# Shaping a minibinder against an RNase H domain

A glutamate on one of the target's helices sits at the centre of this site, ringed by binder side chains. The target is a bacterial RNase H type-1 domain-containing protein, and its partner is a 65-residue minibinder. All structures and binding outcomes here come from computation, not measurement.

Target sequence: MNELELYVDGASKGNPGPAGVGVVICRGKETVKNISSYIGKNTNNAAEYTALIYALEEALALKADKLKIYTDSELVYRQIRQEYKVKNPVIAGLYARARRLMQAFRDVSVVYIPRGENRGADKLANLAVKNALGPAGLVR

Starting binder: DAAEFDQFSVFVQHYDPSVTDEQLREFFSLYMAGKIEEAKAIVAEELPGLSDRELRIINKFFETN

Predicted starting complex, target first:
């Protein structure tokens, strides 16, 4: 059984603003993939969902059977568990895409964790934004 | 196998909902035959709307054992 642990985080500078995705994928104690990707201007919640989608895409490419997904977004956690309604049309589209991808796996669980336990994904998401904006004073 | 084909189908349909069952089976048969570079080439040719990122991720599926 190919089981993966997926740590996901979205970051934006403004809401909406320049946004990034951070993903850490582990198999047991081994990190098998890191994702740090700039995704253009997005809200905080859209970035969180896009991080989940990017993680699911990678898990499919790795042919995983079982997923344990860790997020520090209460909204994503509650909406995926169908405890919160999805009213915003942009989020509803991302939610639907994530739900369809999750159906491709034998077993998927989502776990809500504190931000301090998601430092790897958080750093990758923020790095993506920082790299896209460039350092101040390095104009030219 | 049937489960792997189902995963592959969800994956490609996620990026291109207009892909046909005939196309999916053609892509997958090349993959199952070990013709990895041909599988990559035919996906790019038949699904021209895929971005470079999307193609890289699909190609990773072909490369993973």
């Amino acid at each position: 059984m190919n089981e993966l642990e997926l740590y996901v985080d979205g970051a934006s500078k403004g809401n909406p603003g320049p946004a990034g995705v951070g993903v850490v994928i582990c198999r047991g104690k081994e990190t098998v993939k890191n994702i740090s990707s700039y995704i253009g201007k997005n809200t905080n919640n859209a970035a969180e969902y896009t991080a989940l989608i990017y993680a699911l895409e990678e898990a499919l490419a790795l042919k995983a059977d079982k997923l344990k997904i860790y997020t520090d977004s209460e909204l994503v956690y509650r909406q995926i568990r169908q405890e919160y309604k999805v009213k915003n049309p942009v989020i509803a589209g991302l939610y639907a895409r994530a739900r369809r991808l999750m159906q491709a796996f034998r077993d998927v669980s989502v776990v809500y964790i504190p931000r301090g336990e998601n430092r790897g994904a958080d750093k990758l998401a923020n790095l993506a934004v920082k790299n896209a904006l460039g350092p101040a004073g390095l104009v030219r | 196998d049937a489960a792997e084909f189902d995963q592959f189908s969800v994956f490609v349909q996620h990026y291109d909902p207009s892909v046909t069952d005939e196309q999916l089976r053609e892509f997958f048969s090349l993959y199952m035959a070990g013709k990895i570079e041909e599988a990559k080439a035919i996906v790019a040719e038949e699904l021209p709307g895929l971005s470079d990122r999307e193609l890289r991720i699909i190609n990773k599926f072909f490369e993973t054992n």

Each trial edits the baseline, the best design so far.

## The binder's C-terminal end and helix 1

Binder F61, in helix 4, rests on target A61 and K63, with a backbone hydrogen bond to K63. What effect does F to N at position 61 have?

A very unfavourable one: predicted binding suffers badly. No reliable pose emerges, probably because a small amide cannot replace the ring's packing.

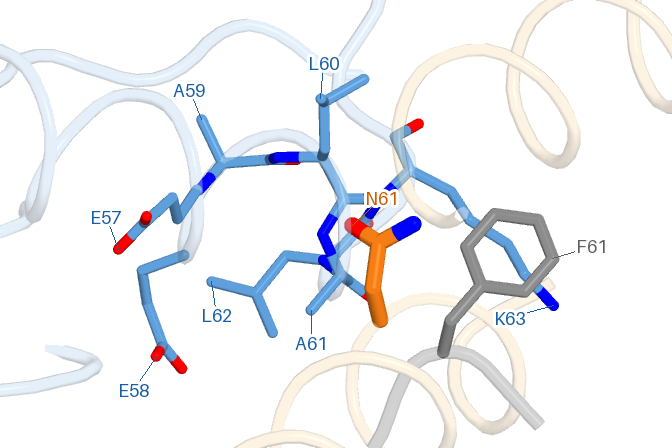
F to N at position 61, overlaid on the earlier pose, with the old side chain gray, the new one orange and target residues, including A61 and K63, blue. Throughout, dashed lines are the polar contacts of just the one model drawn; the text follows the consensus of the predictions, so the two can differ.

Binder H14, in helix 1, hydrogen-bonds to target E57 and R97 and touches L101. Does H to S at position 14 damage the interface?

Yes, binding likely suffers severely. The binder's placement becomes uncertain, and serine seems too short to bridge those residues.

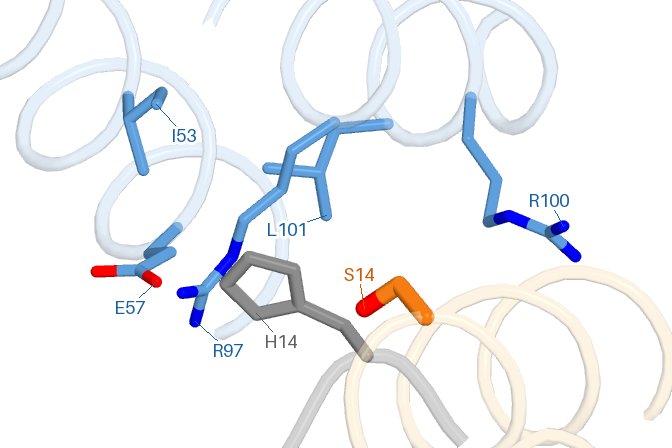
H to S at position 14, near target E57, R97 and L101.

How would F to L at position 61, replacing the ring over target A61 and K63, change the interaction?

It is predicted to weaken it greatly. No dependable pose forms, which suggests that hydrophobicity alone is not enough here.

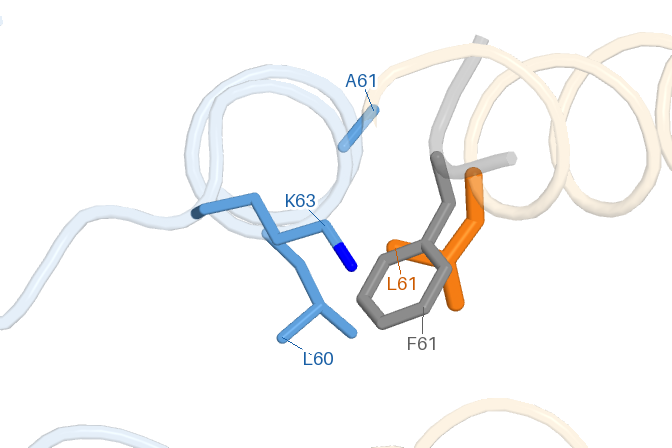
F to L at position 61, beside target L60, A61 and K63.

Binder N65, the last residue, only grazes target K63. What verdict does N to L at position 65 earn?

Unfavourable; modelled binding drops sharply. The complex has no convincing arrangement, a loss that so slight a contact does not explain.

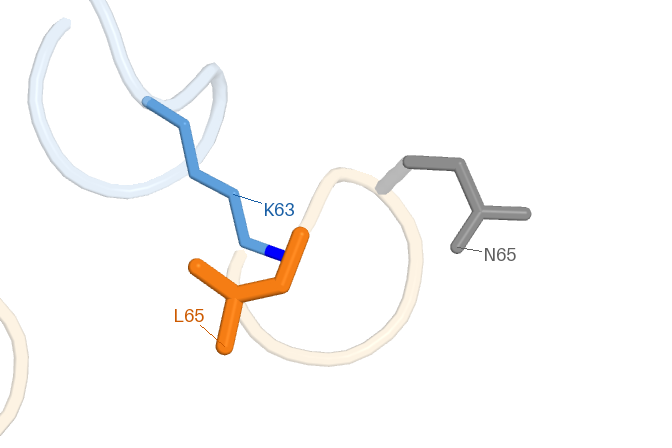
N to L at position 65, overlaid on the earlier pose by target K63.

In the closing loop, binder T64 touches target L62 and K63 and hydrogen-bonds to the backbone of A61. How is binding affected by T to Q at position 64?

Negatively, in the prediction. Glutamine keeps the packing and a backbone bond to K63 but loses the bond to A61, which threonine's short hydroxyl group is probably better placed to make.

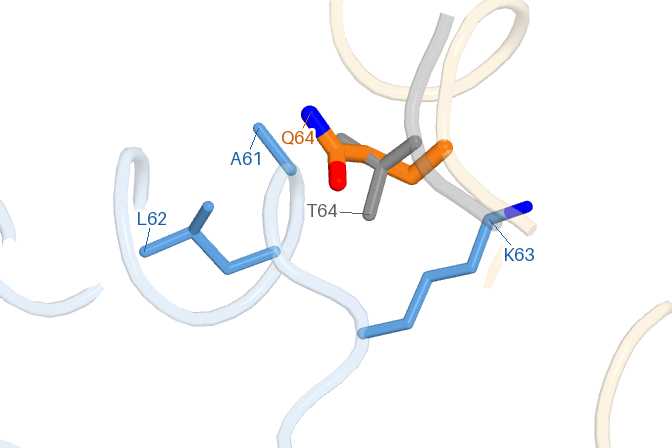
T to Q at position 64, with target A61, L62 and K63.

## Along the binder's helix 4

Binder R53 lies against target Y54 and forms a salt bridge with E57. What does R to Y at position 53 do to binding?

Computed binding suffers. Tyrosine finds no steady contact, while binder H14 loses its bond to target R97 and binder K60 its packing on target E58. The missing charge pair is a likely cause.

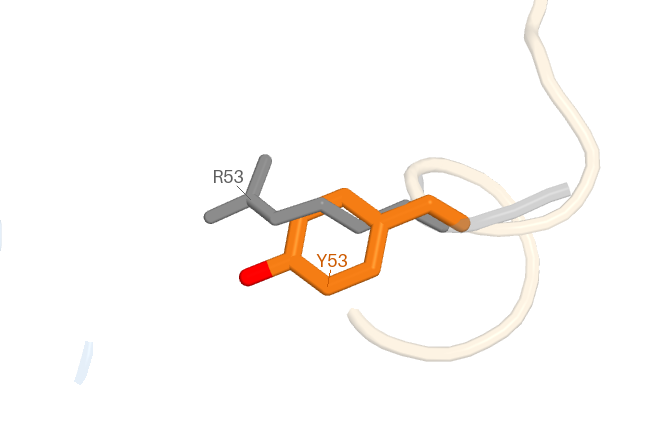
R to Y at position 53, with the old binder overlaid on the new pose.

Does F to E at position 61, exchanging the ring on target A61 and K63 for an acid, harm the interface?

Yes, binding is expected to suffer heavily. No credible pose remains; any attraction to K63 apparently cannot repay the lost packing.

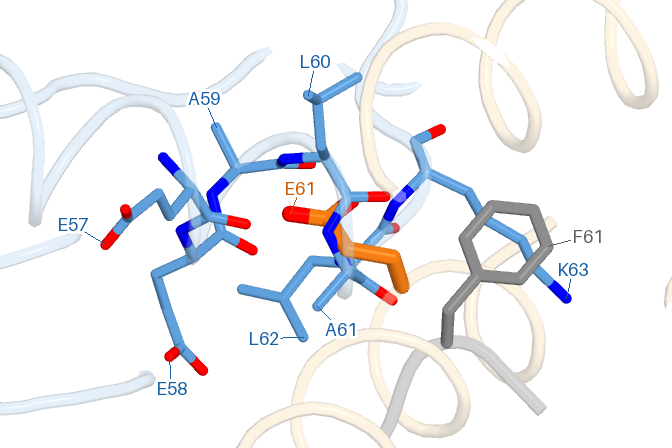
F to E at position 61, overlaid on the earlier pose along target E57 to K63.

Binder K60 forms a salt bridge with target E58, lies along E58, A61 and L62, and sits near the like-charged K33. How would K to R at position 60 change the interaction?

It is predicted to strengthen it, and R60 joins the baseline. Arginine keeps the salt bridge and stays near K33, but sheds the packing. Its broader charged group may pair better with E58, though the contacts show no clear gain.

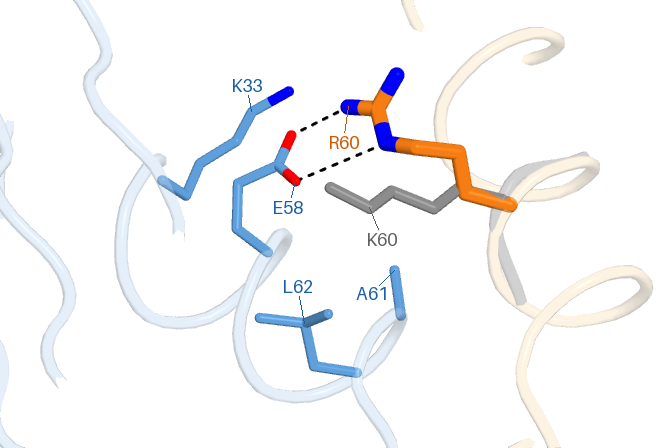
K to R at position 60, among target K33, E58, A61 and L62.

## Binder helix 1 over target E57

Binder Y15 leans on target E57 and hydrogen-bonds to it. What is the verdict on Y to F at position 15?

Favourable; predicted binding goes up, and F15 is carried forward. The ring still meets E57, while binder V10 gains packing and Q13 a hydrogen bond, both with target R100. Dropping the hydroxyl may let the helix settle differently.

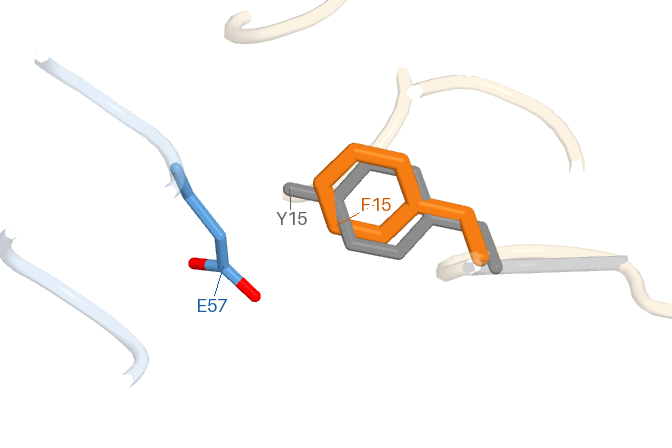
Y to F at position 15, next to target E57.

Binder F11 covers target E57, L60 and A61. How does binding respond to F to S at position 11?

Very negatively, as modelled. The binder has no well-defined placement, plausibly because small, polar serine leaves that patch uncovered.

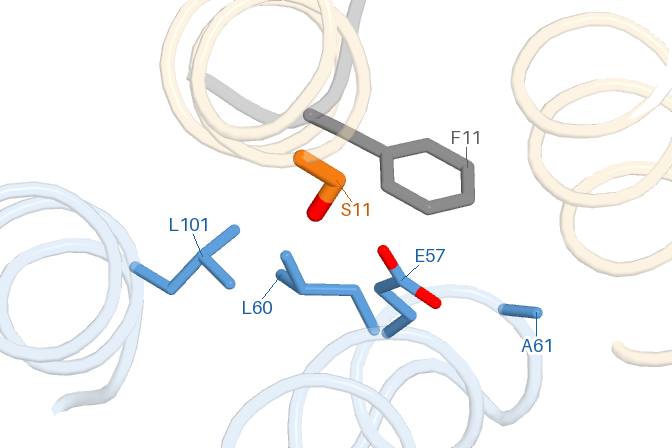
F to S at position 11, overlaid on the earlier pose near target E57, L60 and A61.

Binder F15 rests against target E57. What is the effect of F to N at position 15?

Predicted binding suffers greatly. No trustworthy pose results, suggesting that asparagine lacks the ring's broad nonpolar surface.

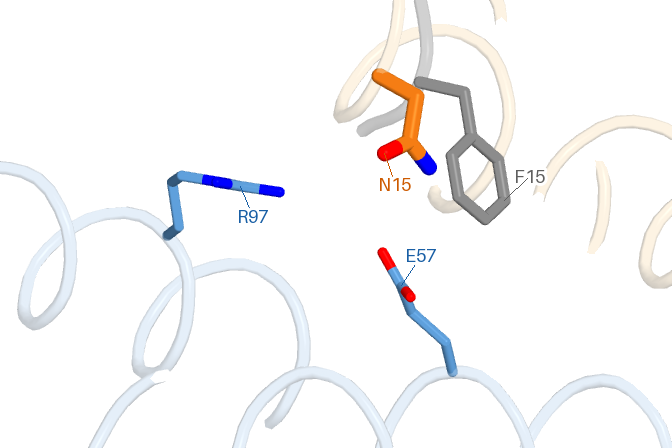
F to N at position 15, with target E57 and R97.

Does F to K at position 15, replacing that same ring on target E57, damage the interface?

Yes, binding is expected to fall steeply. Lysine ends up near positive target R97, and binder E54 near negative target E57. Binder F11, Y31 and I57 each lose a contact. Repulsion probably compounds the loss of the ring.

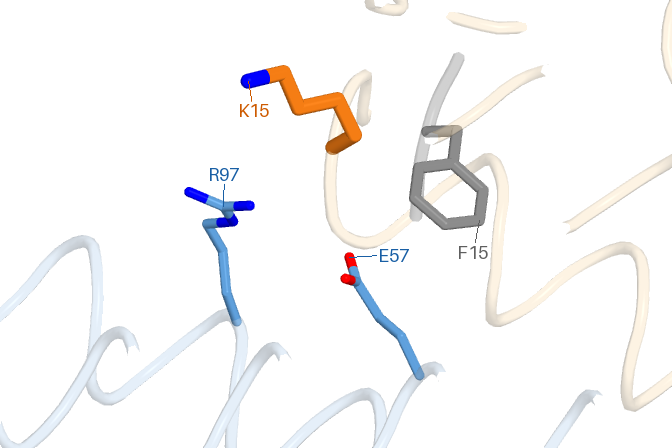
F to K at position 15, with target E57 and R97.

How would F to L at position 11, where the ring covers target E57, L60 and A61, alter the interaction?

It would strengthen it greatly, by the prediction, so L11 enters the baseline. Leucine keeps E57 and L60, and binder R60 now reaches target A61. A smaller side chain that is still hydrophobic may fit the space better.

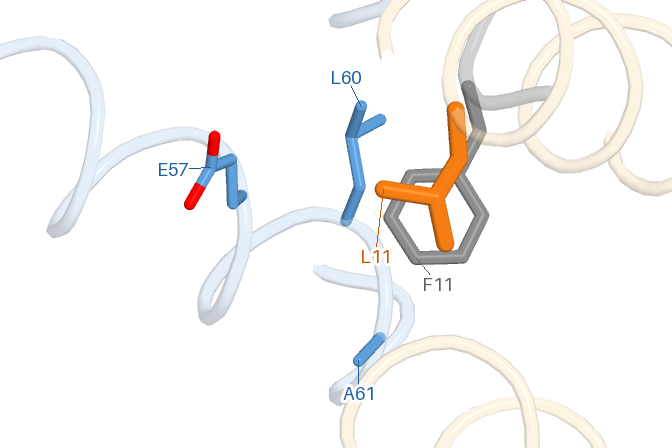
F to L at position 11, beside target E57, L60 and A61.

## Binder helix 4 beside target E57 and E58

Binder I57 sits against target E57. What verdict does I to T at position 57 receive?

Neutral; computed binding is about flat, and I57 stays. Threonine holds the same contact, perhaps because it shares isoleucine's branched shape. Binder R53 gains a hydrogen bond to target Y54, and binder R60 shifts its packing from target A61 to E58.

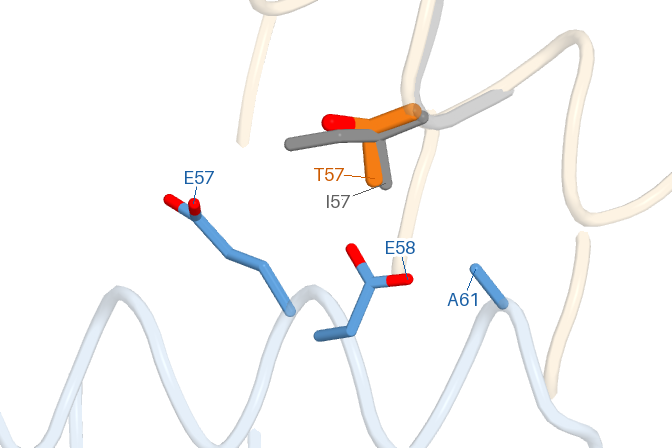
I to T at position 57, near target E57, E58 and A61.

Binder R60 pairs with target E58, touches A61 and lies near K33. How is binding affected by R to L at position 60?

Hardly at all in the prediction, so R60 remains. Leucine nestles against target E58, A61 and L62. Binder L11 gains target A61 and binder H14 bonds to target R97, but binder Q7 loses packing on target A104 and binder R56 nears target K33. Added packing may offset the lost salt bridge.

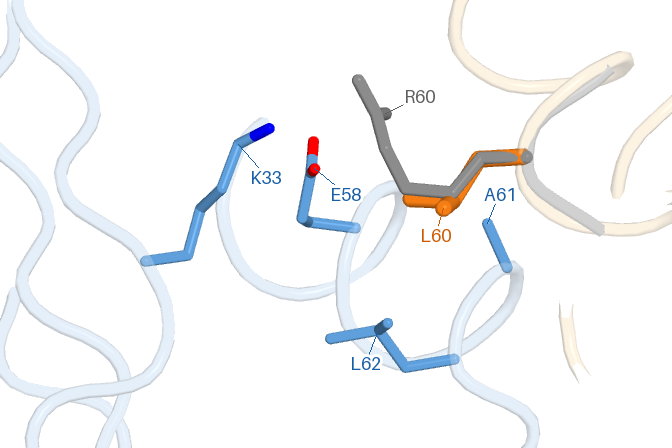
R to L at position 60, among target K33, E58, A61 and L62.

What effect does I to M at position 57 have, where isoleucine touches only target E57?

An unfavourable one: modelled binding suffers. Methionine reaches target E57, E58 and A61, and binder R60 adds packing on E58. These contacts do not explain the decline, though a long, flexible chain may cost more to hold in place.

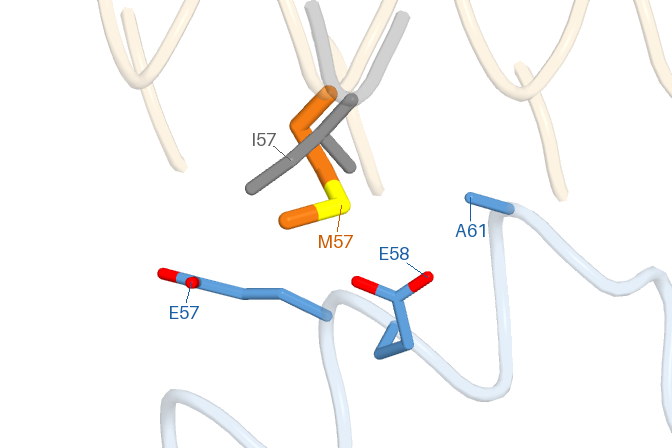
I to M at position 57, near target E57, E58 and A61.

## The whole interface

The best design combines K to R at position 60, Y to F at position 15 and F to L at position 11. It ranks far above the start in predicted binding, with a confidently modelled interface.

Final binder: DAAEFDQFSVLVQHFDPSVTDEQLREFFSLYMAGKIEEAKAIVAEELPGLSDRELRIINRFFETN

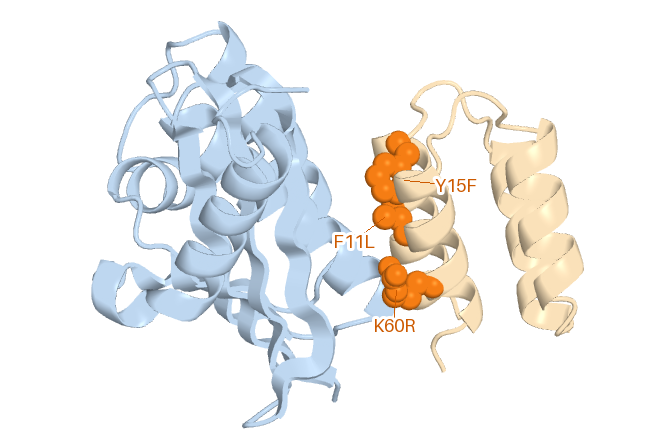
The final complex, with the target pale blue, the binder pale orange and side chains that differ from the start as orange spheres.

The predictions favour surrounding target E57 with both polar partners and nonpolar packing. On the binder, that means histidine at 14 for hydrogen bonding, arginine at 53 for a salt bridge, leucine at 11, an aromatic ring at 15, preferably phenylalanine, and a compact branched residue, isoleucine or threonine, at 57.

Along target A61 to K63, they favour binder F61 and T64, with arginine or leucine at 60. They weigh against serine at 11 or 14, asparagine or lysine at 15, tyrosine at 53, methionine at 57, glutamine at 64, leucine at 65 and every replacement tried for the ring at 61.